Mutating a nanobody against Clostridium botulinum DNA polymerase III subunit beta

The target was DNA polymerase III subunit beta from Clostridium botulinum, possibly just one domain of it: MKFIISRKDLLNRLNGISEAITNSSSEALLKDIVIVAGYNTLYLMGKYLDFKITLQTNCEVLEVGTILVESEIFKNIIEDIDDDYITVKSFDHNCINISSINSNLNIFTKNITTYL

The starting nanobody, numbered sequentially rather than by an antibody scheme, was: QVQLVESGGGLVQPGGSLRLSCAASGIIYSIKSAGWYRQAPGKQRELVARSISEKLLIYADSVKGRFTISRDNDKSTVYLQMNSLKPEDTAVYYCNIKQRYPGSYDQKSSWGQGTQVTVSS

The predicted pose of the binder on its target:
């Protein structure tokens, strides 16, 4: 999986998922996000119990694929980047690289089979 | 407007230790994230250590087990403890801090002026 996206657009979708999950009940907490890179489109999915939300945004997709990441870790990293555009690339089947003009770091992904 | 002042650099022998400090003034709320970067002559600035949150710490592979980033949010200060120093650690070290703002996601970080660390062989 590899895509290039506006930091602002990505954060808007991450926040929209988090708000929808938090508003579904007083005890709701977003733990994980599924990210699907399709043709020129990124799909982000969160859930709590039976409540699910999927948001999408357009971006440059260089390689299609799917990852599962911890929402707080991923959101904190994206918030920490100063640059307007972010490249996300999967490698070693359990890692992603998150890079921009002035940032470059790696984090672990979760096994998608544990989400289902 | 945030101003950052690094201190604690200097000349040290291989195997020695230094503790860098970055004092931030003009912080209105709190430190969200902070990090240390270094630049050797003729090289690009590289990440050394970053505290993305109080619990999410990342280190360059070259410094893992030797360097420790920490912070004191009450004093608006960020530290880098550098142990087992090597000649290849010689560089100008820069502090970078991002301030937490309520309801904002687009705040840019601030850079310090740098402090020289020299490890003589």
């Amino acid at each position: 999986m590899k895509f290039i996206i506006s930091r602002k657009d990505l954060l808007n979708r991450l926040n929209g998922i988090s708000e929808a999950i938090t508003n579904s009940s007083s005890e709701a907490l977003l733990k994980d996000i599924v990210i699907v890179a399709g043709y020129n489109t990124l799909y982000l999915m969160g859930k709590y119990l039976d409540f699910k939300i999927t948001l999408q945004t357009n971006c440059e997709v260089l390689e299609v694929g799917t990852i599962l990441v911890e929402s707080e870790i991923f959101k904190n990293i994206i918030e920490d980047i100063d640059d307007d555009y972010i490249t996300v690339k999967s490698f070693d089947h359990n890692c992603i690289n998150i890079s921009s003009i002035n940032s470059n770091l790696n984090i672990f992904t979760k096994n998608i089979t544990t989400y289902l | 407007q945030v101003q950052l002042v690094e201190s604690g650099g200097g000349l040290v022998q291989p195997g020695g230790s230094l503790r860098l400090s970055c004092a931030a003034s003009g912080i209105i709320y709190s430190i969200k994230s902070a990090g240390w970067y270094r630049q050797a002559p003729g090289k690009q600035r590289e990440l050394v250590a970053r505290s993305i949150s109080e619990k999410l710490l990342i280190y360059a592979d070259s410094v893992k087990g030797r360097f420790t980033i920490s912070r004191d949010n009450d004093k608006s200060t960020v530290y880098l403890q550098m142990n087992s120093l090597k000649p290849e650690d010689t560089a100008v070290y820069y502090c970078n801090i991002k301030q937490r703002y309520p309801g904002s996601y687009d705040q840019k970080s601030s850079w310090g002026q740098g402090t020289q660390v020299t490890v003589s062989s």

All the structures and binding changes below came from computation, and none was measured.

Trial 1. In this binder, R50S was predicted to reduce binding sharply. R50, in the nanobody's CDR2, had rested against the target's D80 and formed a salt bridge with it. With serine there, the complex could not be modelled with confidence. Serine is short and uncharged, so the likely problem was that it could neither reach D80 nor balance its charge. The starting design remained the current lead.

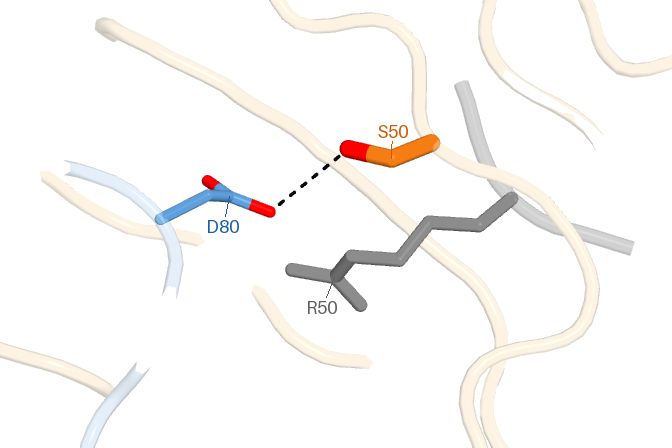
R50S beside the target's D80, with the old side chain in gray, the new one in orange and the target in blue. Here and below, any dashes link polar atoms that lie close in one sampled model; the text goes by what most predictions agree on, which may be fewer bonds.

Trial 2. In silico, the S30R variant's affinity was on par with the current lead's. Neither serine nor arginine at this CDR1 position made lasting contact with the target. A positive charge presumably offered little without an acidic partner within reach, and the mutation was not kept.

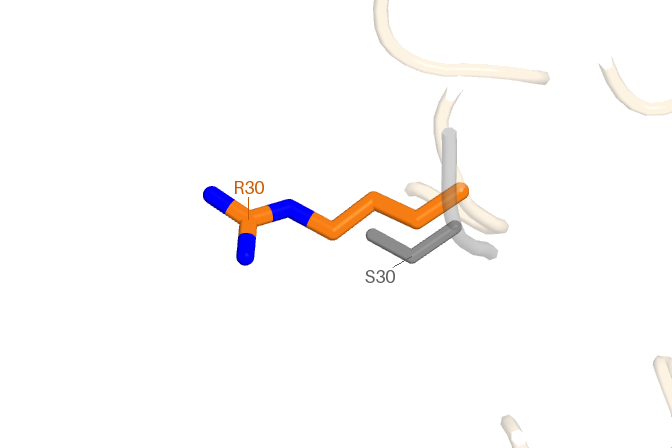
S30R, with no target residue near enough to be drawn.

Trial 3. Predicted affinity following I58T and Y105V together turned out higher. In CDR2, I58 had leaned on the target's L105, whereas threonine made no consistent contact in this model. In CDR3, the binder's Y105 had lain against the target's N15 and hydrogen bonded to it. Valine gave that up but retained the hydrogen bond from its backbone to the target's R7.

Elsewhere, the binder's S109 lost its hydrogen bond to the target's D82, and the binder's K98 lost one to the backbone of the target's E79. K98 was also no longer close to R7, and relieving that repulsion between positive charges may have outweighed the losses. Neither mutation was tried alone, so neither could be given the credit. Both went into the current lead.

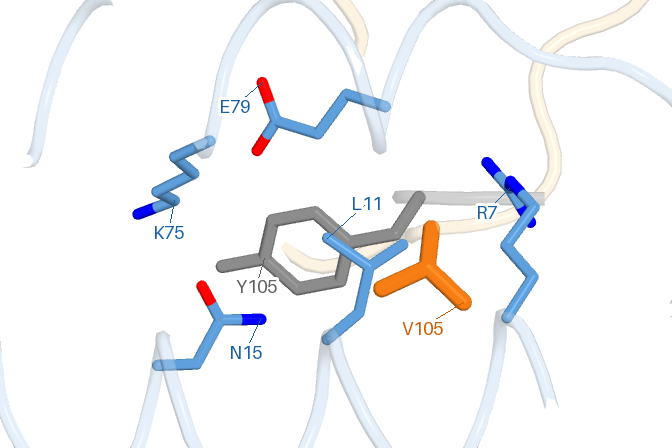
Y105V among the target's R7, L11, N15, K75 and E79.

Trial 4. Y101D was predicted to boost binding in this background. The contacts did not explain why, since neither the tyrosine nor the aspartate at this CDR3 position engaged the target steadily. An indirect effect on loop shape or overall charge was possible, but that is only a guess. D101 was carried forward.

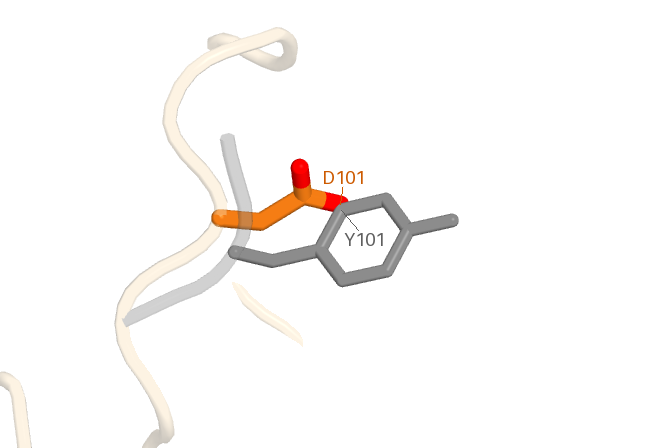
Y101D, which had no target residue close enough to show.

Trial 5. The computed affinity of the S33I variant fell far below the current lead's. S33, in CDR1, had hydrogen bonded to the target's D80, and the isoleucine variant yielded no reliable binding arrangement. Isoleucine has no hydroxyl and would put a branched, greasy group beside a carboxylate, so both lost bonding and crowding were plausible causes. Serine stayed.

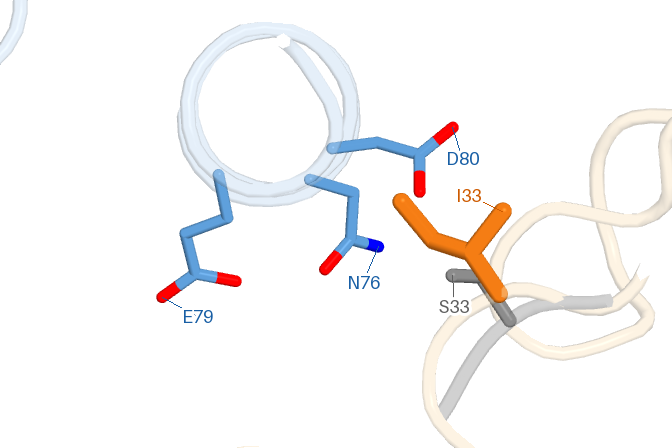
S33I laid onto the earlier design's pose, near the target's N76, E79 and D80.

Trial 6. Modelled affinity after S33N came out much lower. Again the serine's hydrogen bond to the target's D80 gave way to a complex with no dependable geometry. Asparagine can donate hydrogen bonds, so polarity alone was apparently not enough. Its amide is larger than a hydroxyl and may not have fitted the space. The mutation was dropped.

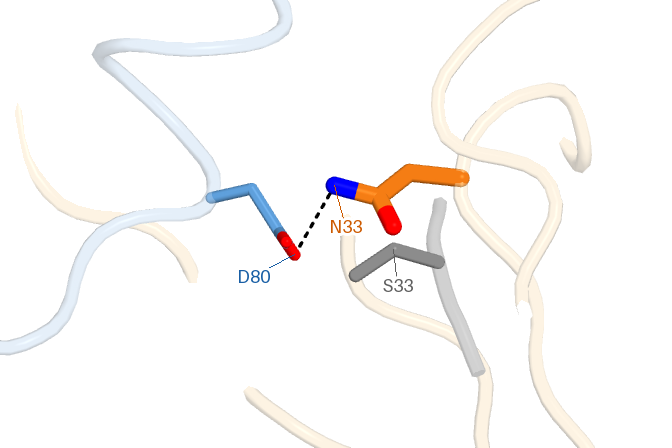
S33N next to the target's D80.

Trial 7. In this binder, V105R was expected to weaken binding. The CDR3 valine had made a backbone hydrogen bond to the target's R7, as had the tyrosine before it. Arginine lost that bond and only grazed the target's N15. A side chain can affect a backbone bond by shifting the loop, and bringing a positive charge close to the target's R7 and K8 may have done just that. V105 was retained.

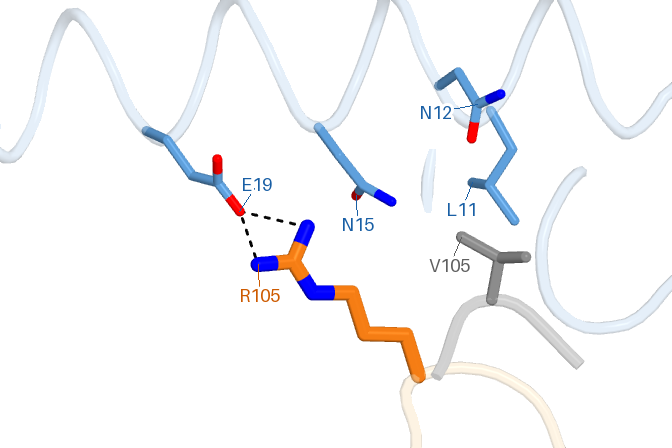
V105R with the target's L11, N12, N15 and E19.

Trial 8. In silico, the S33A variant's affinity declined relative to the current lead, though less steeply than with isoleucine or asparagine. Alanine merely brushed the target's D80, where serine had hydrogen bonded, and the binder's I52 lost its contact with the target's I77. Since alanine is essentially serine without the hydroxyl, this was good evidence that the hydrogen bond itself contributed. The bigger losses with bigger residues suggested that space was limited too. Serine was kept.

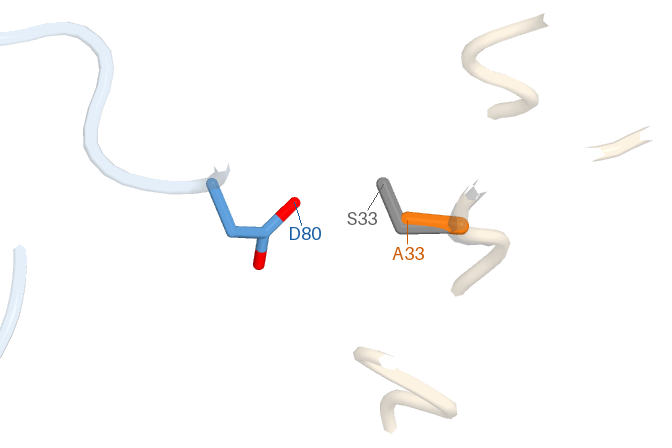
S33A alongside the target's D80.

Trial 9. Predicted affinity following R50K was far lower. Lysine still lay against the target's D80 and still formed a salt bridge with it, so the contacts alone did not account for the drop. Arginine's flat guanidinium group can hold a carboxylate with a geometry that lysine's single amine cannot copy. Together with R50S, this suggested that the position needed arginine's shape as well as its charge. R50 stayed.

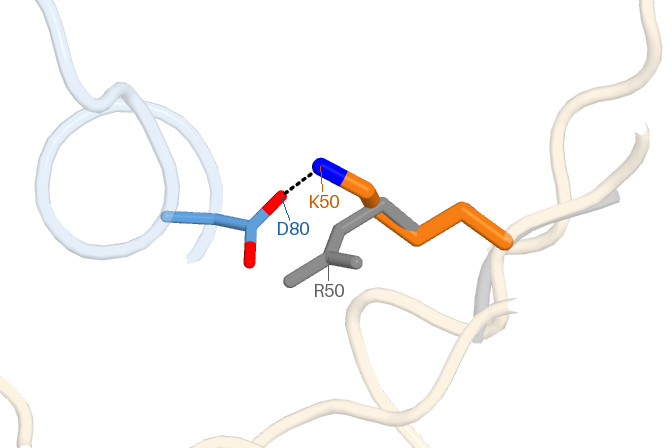
R50K facing the target's D80.

Trial 10. Combining K32T with L56V was predicted to cut binding severely. In CDR1, K32 had hydrogen bonded to the target's N76 and formed a salt bridge with its E79, while threonine held on to neither. In CDR2, valine preserved the contact that L56 had made with the target's I77.

New contacts appeared elsewhere: the binder's K55 and R100 formed salt bridges with the target's E70 and E79, respectively, and the binder's Q107 settled against E79. These evidently did not compensate. Losing K32 looked the likelier cause, but the shorter valine could not be cleared without a separate trial. Neither mutation was kept.

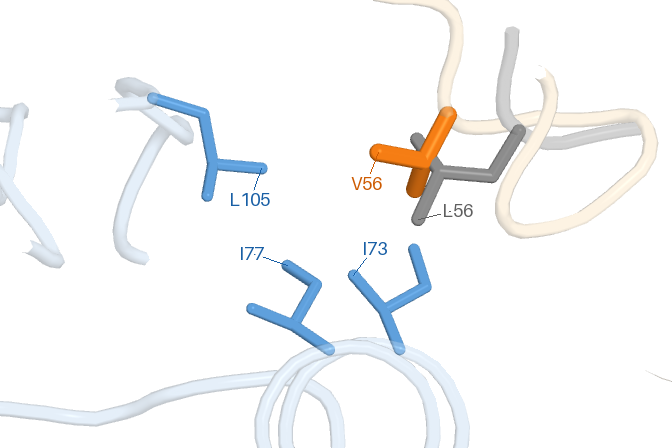
L56V near the target's I73, I77 and L105.

Trial 11. The Q107L variant's computed affinity improved over the current lead. Glutamine at this CDR3 position had made only glancing contact with the target's E79, whereas leucine sat firmly against it. A leucine can suit a glutamate because the carbons leading to the acid group offer a nonpolar surface. The binder's R100 also gained a salt bridge to E79, and its V105 came to rest on the target's K8, so the loop as a whole may have seated better. This variant became the current lead.

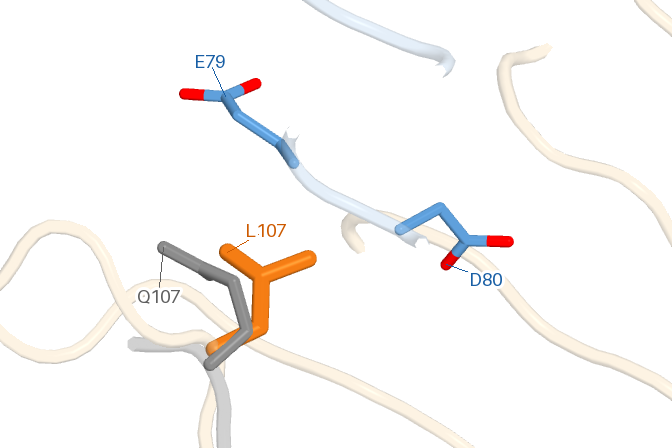
Q107L beside the target's E79 and D80.

Trial 12. Modelled affinity following S33R turned out much lower. The serine's hydrogen bond to the target's D80 was replaced by a complex that could not be placed with any certainty. Arginine might seem a natural partner for aspartate, but the binder's R50 and K98 were already positioned around D80. Another large cation probably had no room, consistent with the other replacements that exceeded serine in size. The current lead was unchanged.

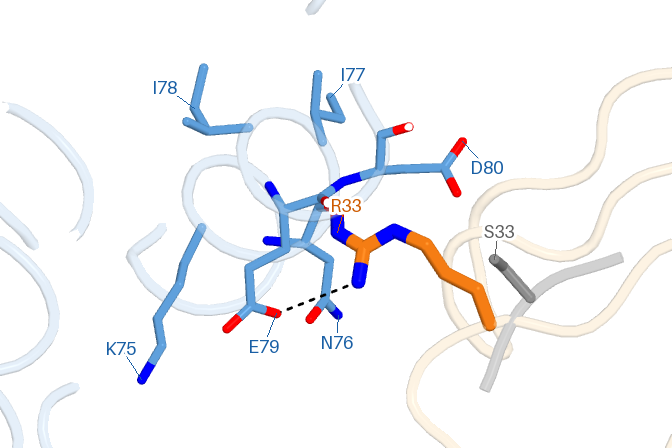
S33R with the target's K75, N76, I77, I78, E79 and D80.

Trial 13. In this binder, D106G with L107I was predicted to reduce binding greatly. D106, in CDR3, had formed salt bridges with the target's R7 and K8, and glycine made no stable contact. Isoleucine at 107 still lay against the target's E79, as leucine had. Next door, the binder's V105 lost its backbone hydrogen bond to R7 and its contacts with the target's K8 and L11. Removing the acid, perhaps along with glycine's extra flexibility, probably loosened this stretch of loop, although the isoleucine could have contributed. Both mutations were discarded.

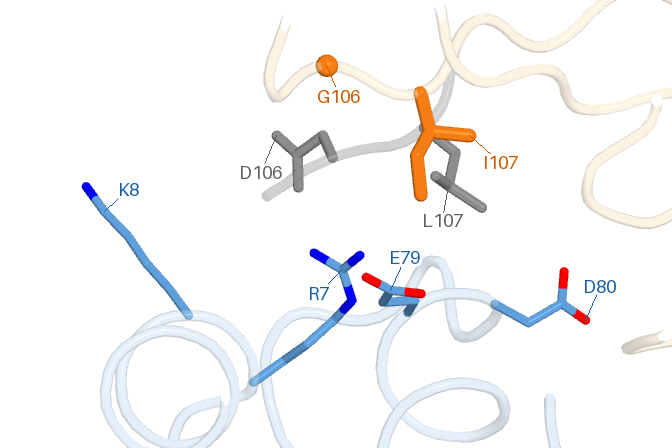
L107I and D106G with the target's R7, K8, E79 and D80.

Trial 14. In silico, the D106W variant's affinity dropped far below the current lead's. Tryptophan lay against the target's K8 and L11, but the aspartate's salt bridges to R7 and K8 were gone. Once more the binder's V105 lost its hold on R7, K8 and L11, this time with L107 left intact. Glycine and tryptophan differ enormously in size yet came with the same losses, which pointed to the negative charge as the feature that mattered. D106 stayed.

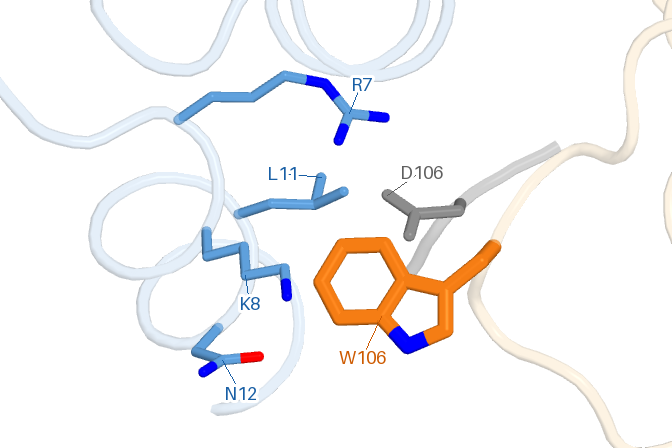
D106W among the target's R7, K8, L11 and N12.

Trial 15. Predicted affinity after I52N was much lower. I52, in CDR2, had nestled against the target's N76, I77 and D80, along one face of a helix, and the asparagine variant gave no trustworthy model of the complex. Asparagine is similar in size but polar, so it probably could not replace the nonpolar fit against that surface. Isoleucine was retained.

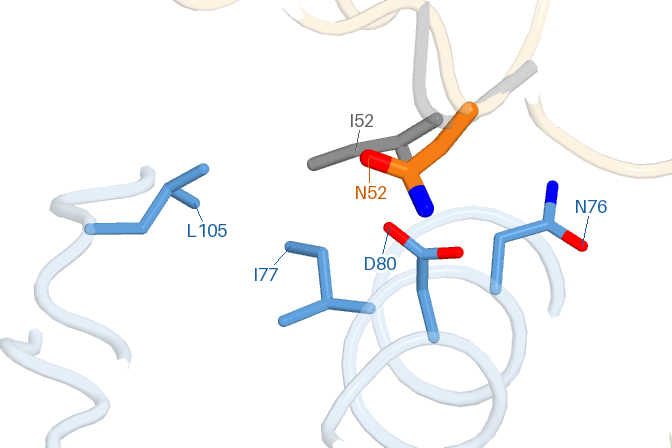
I52N laid onto the earlier design's pose, with the target's N76, I77, D80 and L105.

Trial 16. S53V was expected to lower this binder's affinity. The CDR2 serine had only skimmed the target's N76, while valine pressed against it, so closer contact did not explain the result. Valine may have shielded the polar amide without offering a hydrogen bond, or its branching may have strained the loop. The mutation was not kept.

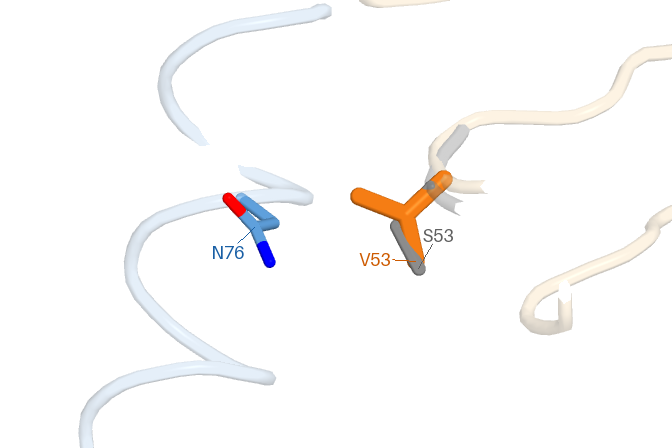
S53V against the target's N76.

The best design overall came from trial 11 and carried I58T, Y101D, Y105V and Q107L. It was predicted to bind far better than the starting nanobody, with a confidently modelled interface. In that model the binder's T58 did touch the target's L105, a contact it had lacked when first introduced.

Its sequence was: QVQLVESGGGLVQPGGSLRLSCAASGIIYSIKSAGWYRQAPGKQRELVARSISEKLLTYADSVKGRFTISRDNDKSTVYLQMNSLKPEDTAVYYCNIKQRDPGSVDLKSSWGQGTQVTVSS

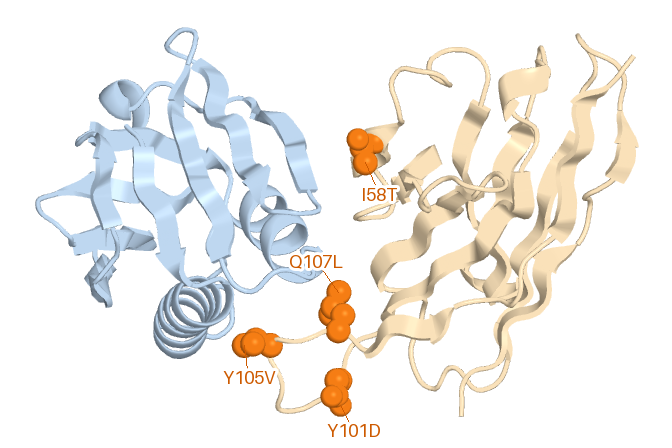
The whole final complex, with the target in pale blue, the binder in pale orange and the side chains that differ from the start as orange spheres.

Overall, the predictions favored a binder built around the target's D80, with a small hydroxyl side chain at binder position 33 and arginine specifically at 50. The binder's K98, never mutated, paired with both D80 and D82. Nonpolar I52 and L56 covered the target's helix around I77. The target's E79 was met by positive charges from K32 and R100 and by a leucine at 107. At the target's basic R7 and K8, the predictions favored an acid at binder position 106, next to a compact, uncharged valine at 105 that kept the backbone hydrogen bond to R7 and reached K8 and L11. D101 was also favored, for reasons the contacts did not reveal.

The predictions argued against enlarging S33 or removing its hydroxyl, replacing R50 even with lysine, making 52 polar, and putting valine at 53 or arginine at 105. They also disfavored the variants that gave up the charge at 106 or, less conclusively, at 32. Extra contact at the edges did not make up for losing those charge pairs.